# Mutations in a minibinder against a Xanthomonas DUF1851 protein

The target is a DUF1851 domain-containing protein from Xanthomonas, possibly a single domain of it.

Target sequence: MSSESEVPPPSVPLHVVFAQIGLHLGIDAKLMQAAAGGEPFVAPSGLLCRLHSEPHGAAWRVYPEALLPLTGAELGGADVVRLLAIQDLMLTEHGLRLGLADEGMLSLRPLLYADGIDQVATQLDQVQALGRAILFALLDDAPAAHAQEATQ

The site comprises a helical stretch and the neighboring strands and loops. It is addressed by a three-helix minibinder of 89 residues.

Starting binder: GLHKFTKEGAREYVQDNRELLKIFLEKGNKEDGKELMDLLKRLKKKYQKILEEAKKEEQTEEIKEKIEVVKEFLEWLDEAIEKVEEFLK

A model of the two together, with the target as the first chain:
């Protein structure tokens, strides 16, 4: 039998924490309520993101994750070589895990939890920025297409 | 860098590496395999250096955990190198 009830729940409910994150980021309350249940949301950068959460003492440990629209099935052998090099760079330079999510999409998330709303928002901005850079490095042709349309 | 790297994080990193290597072994060619071998050997040298530097530091519980984590990485890298060597035969 699970002993999950032996640890007292955090003093602040999870939905309150996520509502505060949503207010900080300008994300709709309904989306943040769904995010507290594990639902991905489209972040301001346009990338699909989600927030992982778990109790940690009297507080919540929250981890943002960027989900890149590229699956393991779409990777070729040369892509794996590049990804392993990028993965080591993400680990050693940024403390970020680059891997495959349960859904098979490439994902990027920090290895360290955030201690507050500002730090969750900072980590979310980081995984979005680096996630976009990784996606463009793997898919080469997207920047040229966007540049042409921006000038029109 | 690695001072933020926990034992749990190391296991996740190794798991991610195993999943990506599996894709390579199914879909890669020998030219890609030679590049992968070069990368794996460079990573092994990198983590061997990190291990040797950590052994020179005061052996706090934090440094002992770092050493264990880096040794686990090196064991994985040796395993990966063996698999790519077999692939390249």
């Amino acid at each position: 039998m699970s002993s999950e009830s032996e640890v007292p729940p955090p003093s602040v409910p999870l939905h309150v924490v996520f509502a505060q994150i949503g207010l900080h980021l300008g994300i709709d309350a309904k989306l943040m309520q769904a995010a507290a249940g594990g639902e991905p949301f489209v972040a301001p950068s346009g990338l699909l993101c989600r927030l992982h959460s778990e109790p940690h003492g009297a507080a919540w440990r929250v981890y943002p994750e960027a989900l890149l629209p590229l699956t393991g099935a779409e990777l070729g052998g040369a892509d794996v070589v590049r990804l392993l090099a990028i993965q080591d760079l993400m680990l050693t330079e940024h403390g970020l895990r680059l891997g495959l999510a349960d859904e098979g999409m490439l994902s990027l998330r920090p290895l360290l939890y955030a201690d507050g709303i500002d730090q969750v928002a900072t980590q979310l901005d980081q995984v979005q920025a680096l996630g976009r850079a990784i996606l463009f490095a793997l898919l080469d042709d997207a920047p040229a297409a966007h540049a042409q349309e921006a000038t029109q | 860098g690695l001072h933020k790297f926990t034992k749990e994080g190391a296991r996740e990193y190794v798991q991610d590496n195993r999943e990506l290597l599996k894709i390579f072994l199914e879909k890669g060619n020998k030219e890609d395999g030679k590049e992968l071998m070069d990368l794996l050997k460079r990573l092994k040298k990198k983590y061997q250096k990190i291990l040797e530097e950590a052994k020179k530091e005061e052996q706090t519980e934090e440094i002992k955990e770092k050493i264990e984590v880096v040794k686990e990485f090196l064991e994985w890298l040796d395993e990966a190198i063996e698999k790519v060597e077999e692939f390249l035969k």

All structures and effects come from computation, not from experiment. Each step mutates the parent sequence, meaning the best binder so far, and is compared with it. Mutated positions always belong to the binder, and the target's residues are labelled as such.

Step 1. With E12→S + E35→D + Y47→Q, predicted binding holds steady. In helix 1, serine gives up the salt bridges of E12 to target R97 and R109. In helix 2, glutamine loses the hydrogen bond of Y47 to target D88, while position 35 still only brushes target V81. These polar links appear dispensable here. The parent sequence is kept.

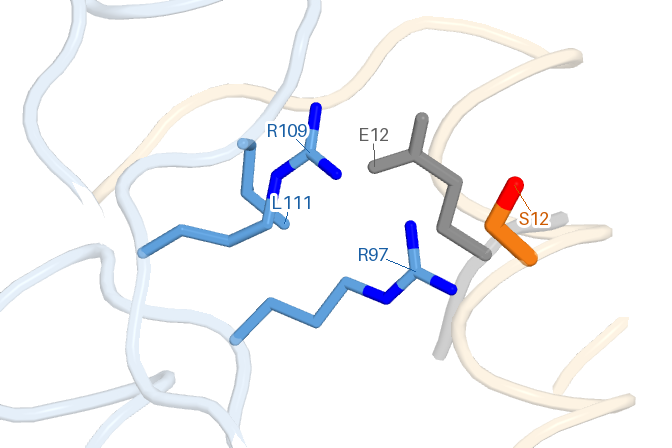
E12→S beside target R97, R109 and L111, with the old side chain gray, the new one orange and target residues blue. Each close-up shows one of several predicted models, with close polar atoms joined by dashes; some don't hold up in repeat predictions, and the text doesn't count them.

Step 2. Introducing D16→E + L36→I keeps the predicted affinity about the same. The longer acid in helix 1 pairs with target R109 as well as R97, but no longer rests on target G99. In helix 2, isoleucine settles against target V81 and L84, which leucine only grazes. Both mutations conserve the side chain's chemistry, and neither is carried forward.

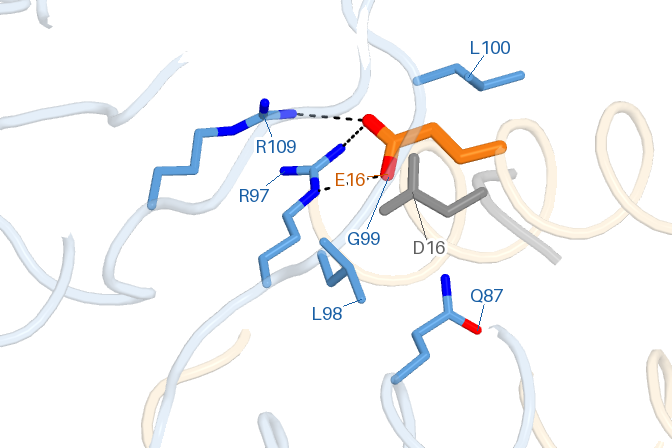
D16→E with target Q87, R97, L98, G99, L100 and R109.

Step 3. As a result of E35→A + L43→E, computed affinity is neither gained nor lost. Position 35 remains marginal. E43, in helix 2, lies against target D88 as leucine does, but brings like charges together, and binder K46 loses its contact with target T92. The contacts do not explain why this is tolerated. The parent sequence stands.

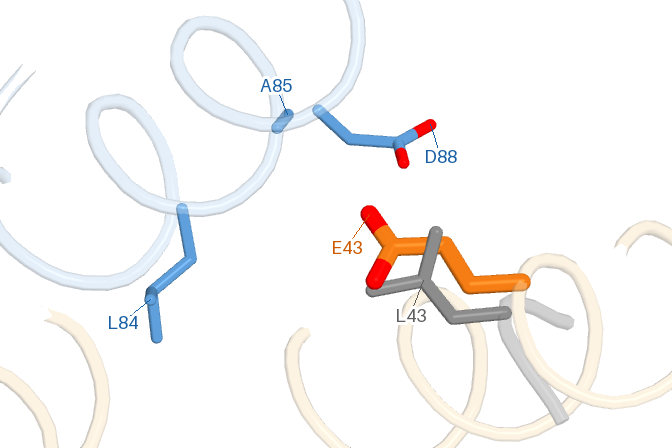
L43→E near target L84, A85 and D88.

Step 4. In silico, E19→Y + D32→Y + F73→R should not appreciably alter affinity. Y19, in helix 1, covers target G72 and L100, where glutamate hardly reaches L100. R73, in helix 3, keeps the contact with target L91 and adds a salt bridge to target D88. Y32, in helix 2, stays on target A78 but loses the hydrogen bond to its backbone and the contact with target G77. Gains and losses may cancel, and none of the mutations is kept.

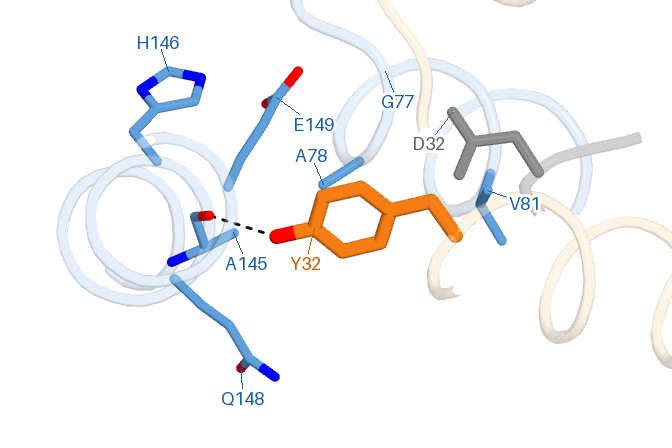
D32→Y with target G77, A78 and V81 among the residues drawn.

Step 5. When it comes to L36→R + K46→R, predicted binding gets far worse, and no reliable arrangement of the complex emerges. In the parent sequence, L36 lies near the nonpolar target V81 and L84, an unpromising place for a charge. K46, also in helix 2, forms a salt bridge with target D88 and a hydrogen bond with target T92, a geometry that the broader arginine may not reproduce. Either mutation could be responsible, and both are dropped.

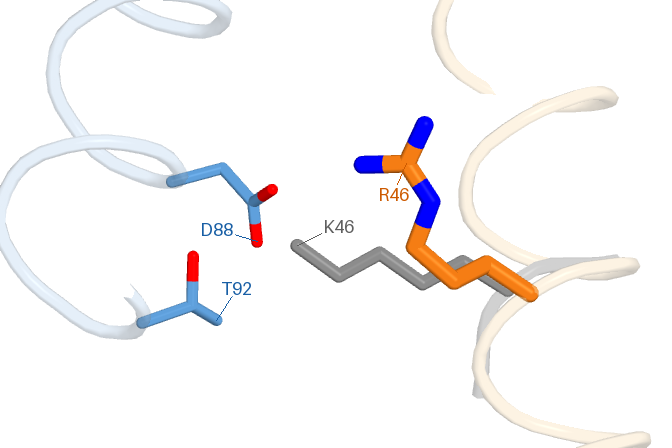
K46→R near target D88 and T92, with the variant superimposed on the parent's pose.

Step 6. With Y13→I + F24→E, modelled binding is essentially unchanged. In helix 1, isoleucine keeps the tyrosine's contact with target L91 and exchanges target Q87 for the nonpolar L111. Glutamate lies on target G77 and V80 as phenylalanine does, although an acid suits that surface less well. Binder E12 also lets go of target R97. A benefit could be masking a cost, but the pair cannot be separated. The parent sequence remains.

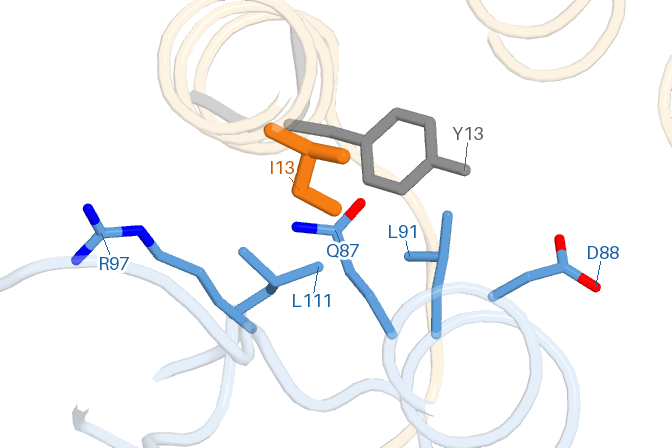
Y13→I among target Q87, D88, L91, R97 and L111.

Step 7. Introducing E12→Y + L36→K lowers the predicted affinity. Tyrosine lies on target R97 and L111 but cannot form the glutamate's salt bridges, and lysine brings a charge up to target V81. Binder F5 and F73 lose their contacts with target L111 and L91, respectively. Since the variant in step 1 does without the same salt bridges, the ring's bulk or the charge at 36 is a likelier cause. The pair is discarded.

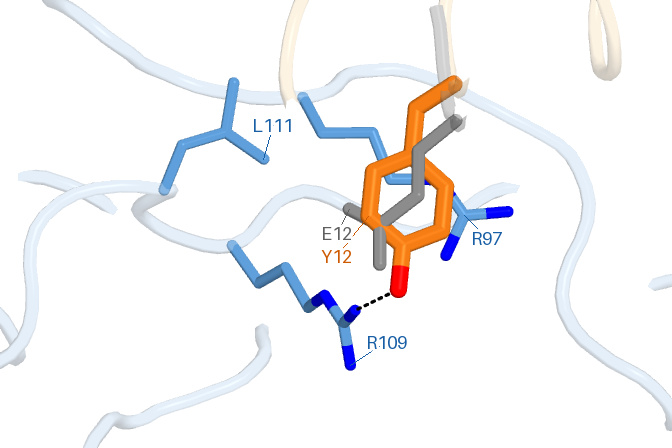
E12→Y beside target R97, R109 and L111.

Step 8. As a result of E12→G + D16→N + L20→R, much of the predicted affinity is lost. Neither G12 nor N16 can form a salt bridge with target R97, and glycine tends to destabilize a helix. L20, in the middle of the helix 1 contact face, nestles among target L83, L84 and L100. Arginine there gains a hydrogen bond to target Q87, but leaves L100 and puts a charge among leucines. Any of these changes may contribute, and the parent sequence is kept.

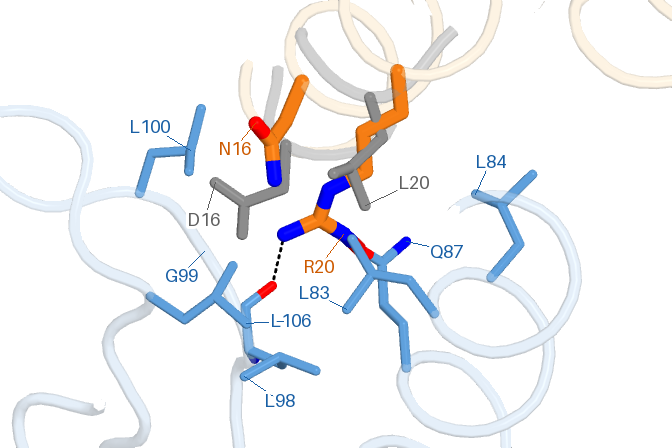
L20→R and D16→N with target L83, L84, Q87, L98, G99, L100 and L106.

Step 9. In silico, K4→Y + D32→E + F73→Y should raise affinity for the target. In the N-terminal loop, lysine touches only target L112, whereas tyrosine also spreads over target H94 and G95. E32 preserves the aspartate's contacts with target G77 and A78, backbone hydrogen bond included. Y73 withdraws from target L91. Elsewhere, binder L2 reaches target T92, Y13 hydrogen-bonds to the backbone of target D88, and E12 releases target R97. The wider cover from Y4 is a plausible source of the gain, though it is not tested alone. All three mutations enter the parent sequence.

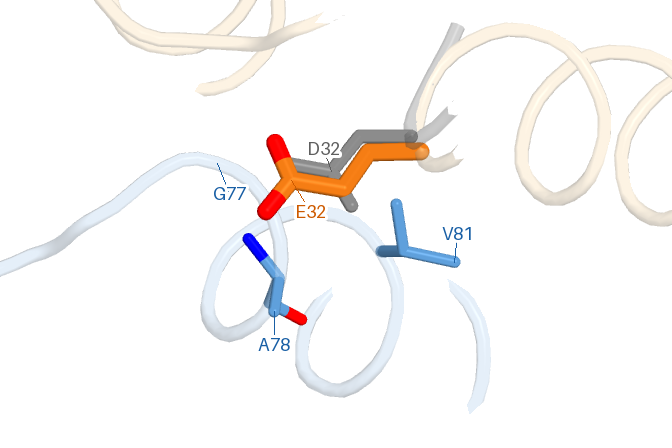
D32→E beside target G77, A78 and V81.

Step 10. Now, when it comes to L2→M + F5→M + E19→I, predicted binding stays about where it was. In the loop, M2 largely gives up the leucine's hold on target L91 and T92, while M5 extends beyond L91 to target R97 and L111. I19 makes fuller contact with target L100, but binder Y13 loses its hydrogen bonds to the target backbone. Contact seems to be redistributed without net benefit, and the parent sequence is unchanged.

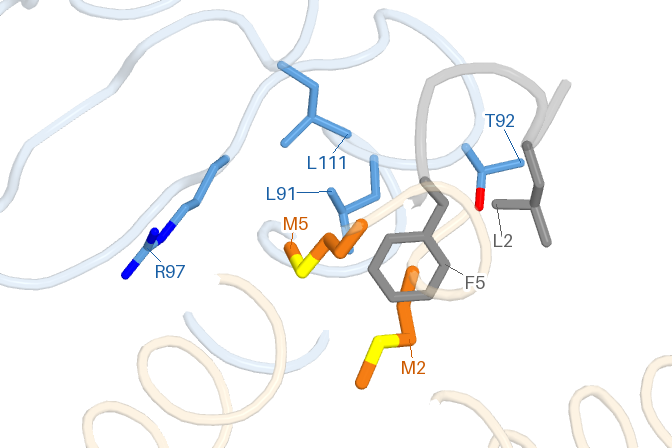
F5→M and L2→M with target L91, T92, R97 and L111.

Step 11. With D16→S + E19→V + I23→M, predicted binding weakens. Serine still touches target R97 but loses the salt bridge and the contact with target G99. V19 is as distant a neighbor of target L100 as glutamate is. M23, in helix 1, meets the same target G72, L75 and V80 as isoleucine, though its flexible chain may fit less snugly. The contacts single out no cause, and the mutations are set aside.

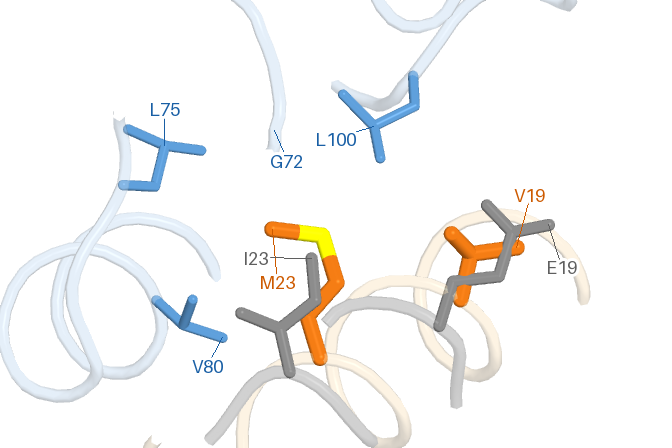
I23→M and E19→V near target G72, L75, V80 and L100.

Step 12. Introducing Y13→I + D16→A raises the predicted affinity. Isoleucine gives up the tyrosine's backbone hydrogen bonds and its contact with target L91, and fits against target Q87, R97 and L111. Alanine abandons the salt bridge to R97 and only skims the target strand from R97 to G99. That bridge is therefore not essential, and the favorable helix propensity of alanine may help. Y13→I brings no gain in the different setting of step 6, so credit belongs to the pair. Both mutations join the parent sequence.

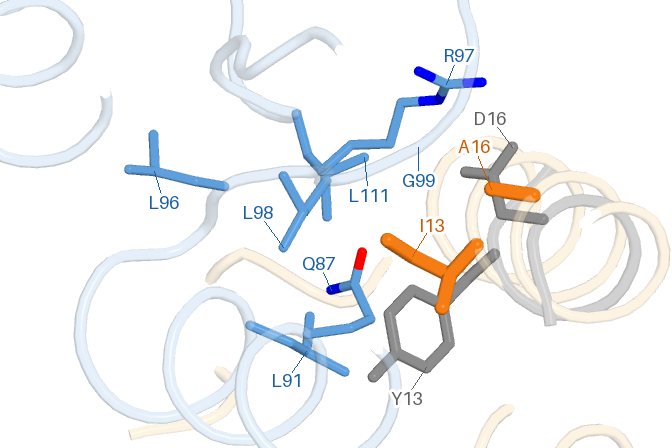
Y13→I and D16→A with target Q87, L91, L96, R97, L98, G99 and L111.

Step 13. As a result of E12→D + E32→V, computed affinity neither rises nor falls appreciably. Aspartate keeps the salt bridge to target R109, adds one to target R97 and hydrogen-bonds to the backbone of target L112, which binder Y4 now leaves. Valine stays on target G77 and A78, but its side chain cannot form a hydrogen bond. The changes may offset each other, and the parent sequence stands.

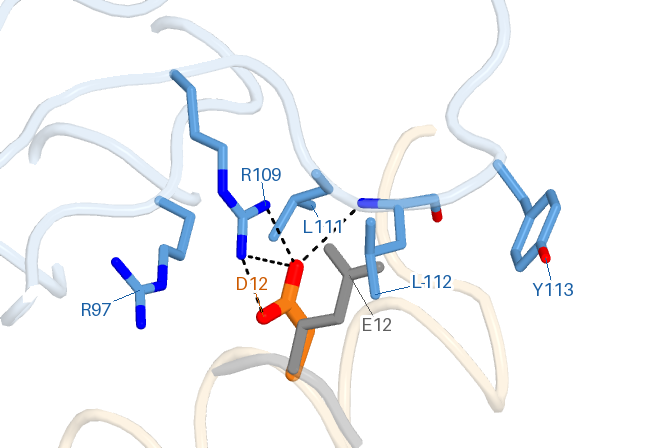
E12→D beside target R97, R109, L111, L112 and Y113.

Step 14. In silico, A16→L + K46→H should lower affinity for the target. Leucine makes fuller contact than alanine, lying along target L98, G99 and L100. Histidine, shorter than lysine and mostly uncharged, loses the salt bridge to target D88 and the hydrogen bond to target T92. That loss is a reasonable explanation, although crowding by the branched leucine is also possible. Neither mutation is retained.

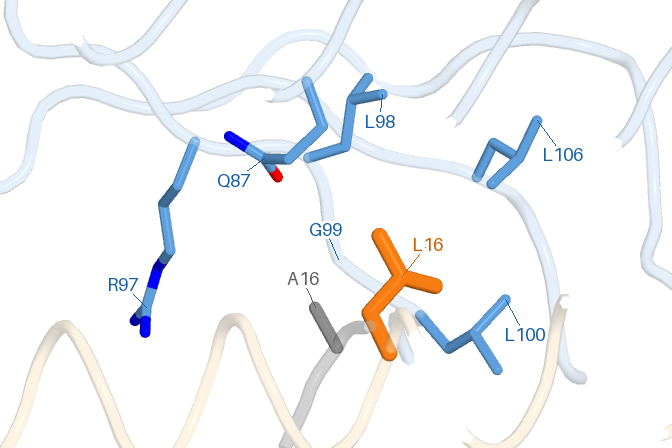
A16→L with target Q87, R97, L98, G99, L100 and L106.

Step 15. When it comes to E19→K + F24→K + L36→F, predicted binding gets much worse, and the model finds no dependable placement for the binder. In the parent sequence, F24 covers the nonpolar target G77, V80 and V81, while E19 lies at the fringe near target L100. Glutamate is tolerated at 24 in step 6, so polarity alone is an insufficient explanation. The added positive charge, or a bulky ring at 36 near target V81 and L84, may be to blame. The variant is dropped.

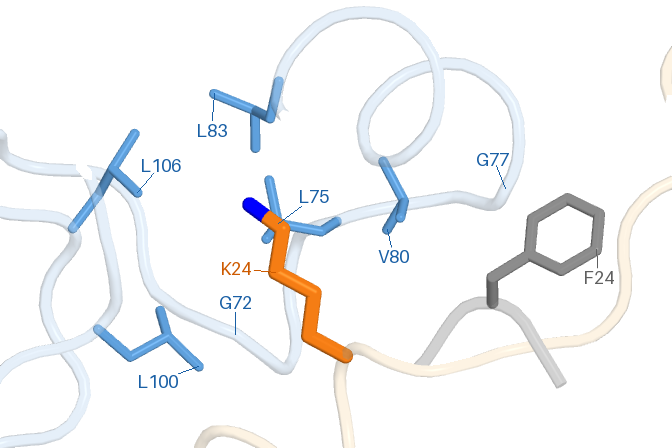
F24→K near target G72, L75, G77, V80, L83 and L100, with the variant superimposed on the parent's pose.

Step 16. With A16→M + Y47→W, predicted binding holds steady. Methionine reaches target L98, G99 and L100, as leucine does in step 14, which lends some support to K46→H as the cause of that decline. Tryptophan preserves the hydrogen bond to target D88 and lies on target L91 and T92, while binder Y4 loses target H94. The larger side chains bring no net advantage, and the parent sequence is kept.

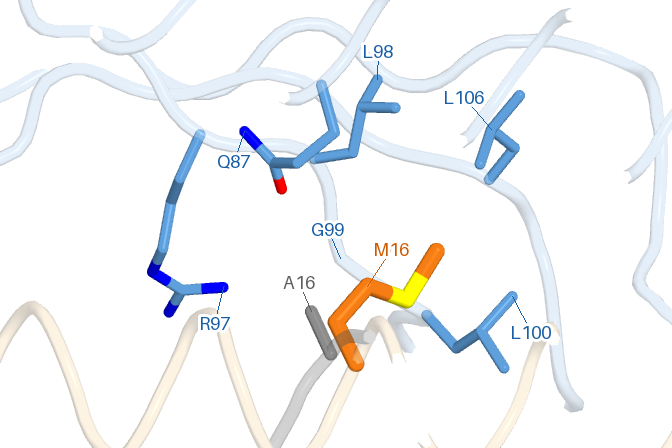
A16→M with target Q87, R97, L98, G99, L100 and L106.

The best design is the one from step 12, which carries K4→Y + Y13→I + D16→A + D32→E + F73→Y. It is predicted to bind better than the starting binder, and its interface is modelled with confidence.

Final binder: GLHYFTKEGAREIVQANRELLKIFLEKGNKEEGKELMDLLKRLKKKYQKILEEAKKEEQTEEIKEKIEVVKEYLEWLDEAIEKVEEFLK

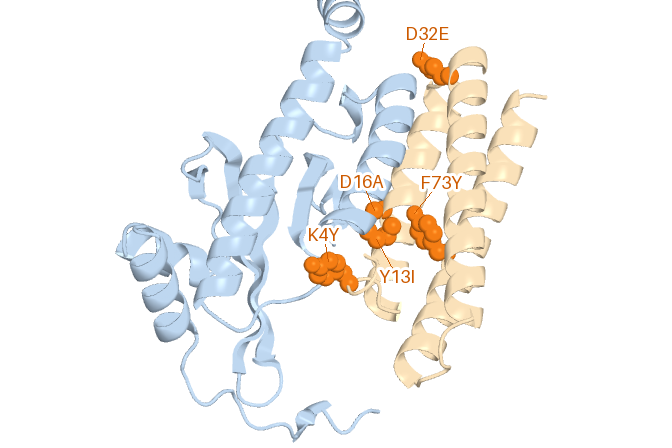
The whole final complex, with the target pale blue, the binder pale orange and the side chains that differ from the start as orange spheres.

The predictions favor a largely nonpolar face against this target. Binder L20, I23, F24 and L39 cover the target's helical surface from G72 to A85. Isoleucine at 13, paired with alanine at 16, meets target Q87, R97 and L111. In the loop, an aromatic residue at 4 spans target H94, G95 and L112, and F5 rests on target L91.

Among the polar contacts, the predictions favor keeping lysine at 46 against target D88 and T92, since both replacements occur in weaker variants. Binder K27 and E32 hydrogen-bond to the target backbone, though the bond from 32 seems optional. So do the salt bridges from 12 and 16 and the hydrogen bond from 47.

Position 36 appears to need a medium-sized aliphatic side chain, as every variant with arginine, lysine or phenylalanine there is predicted to bind worse. Positive charge at 19, 20 or 24, and glycine or tyrosine at 12, are also best avoided. Because no mutation is tested alone, each of these preferences is an inference from combinations.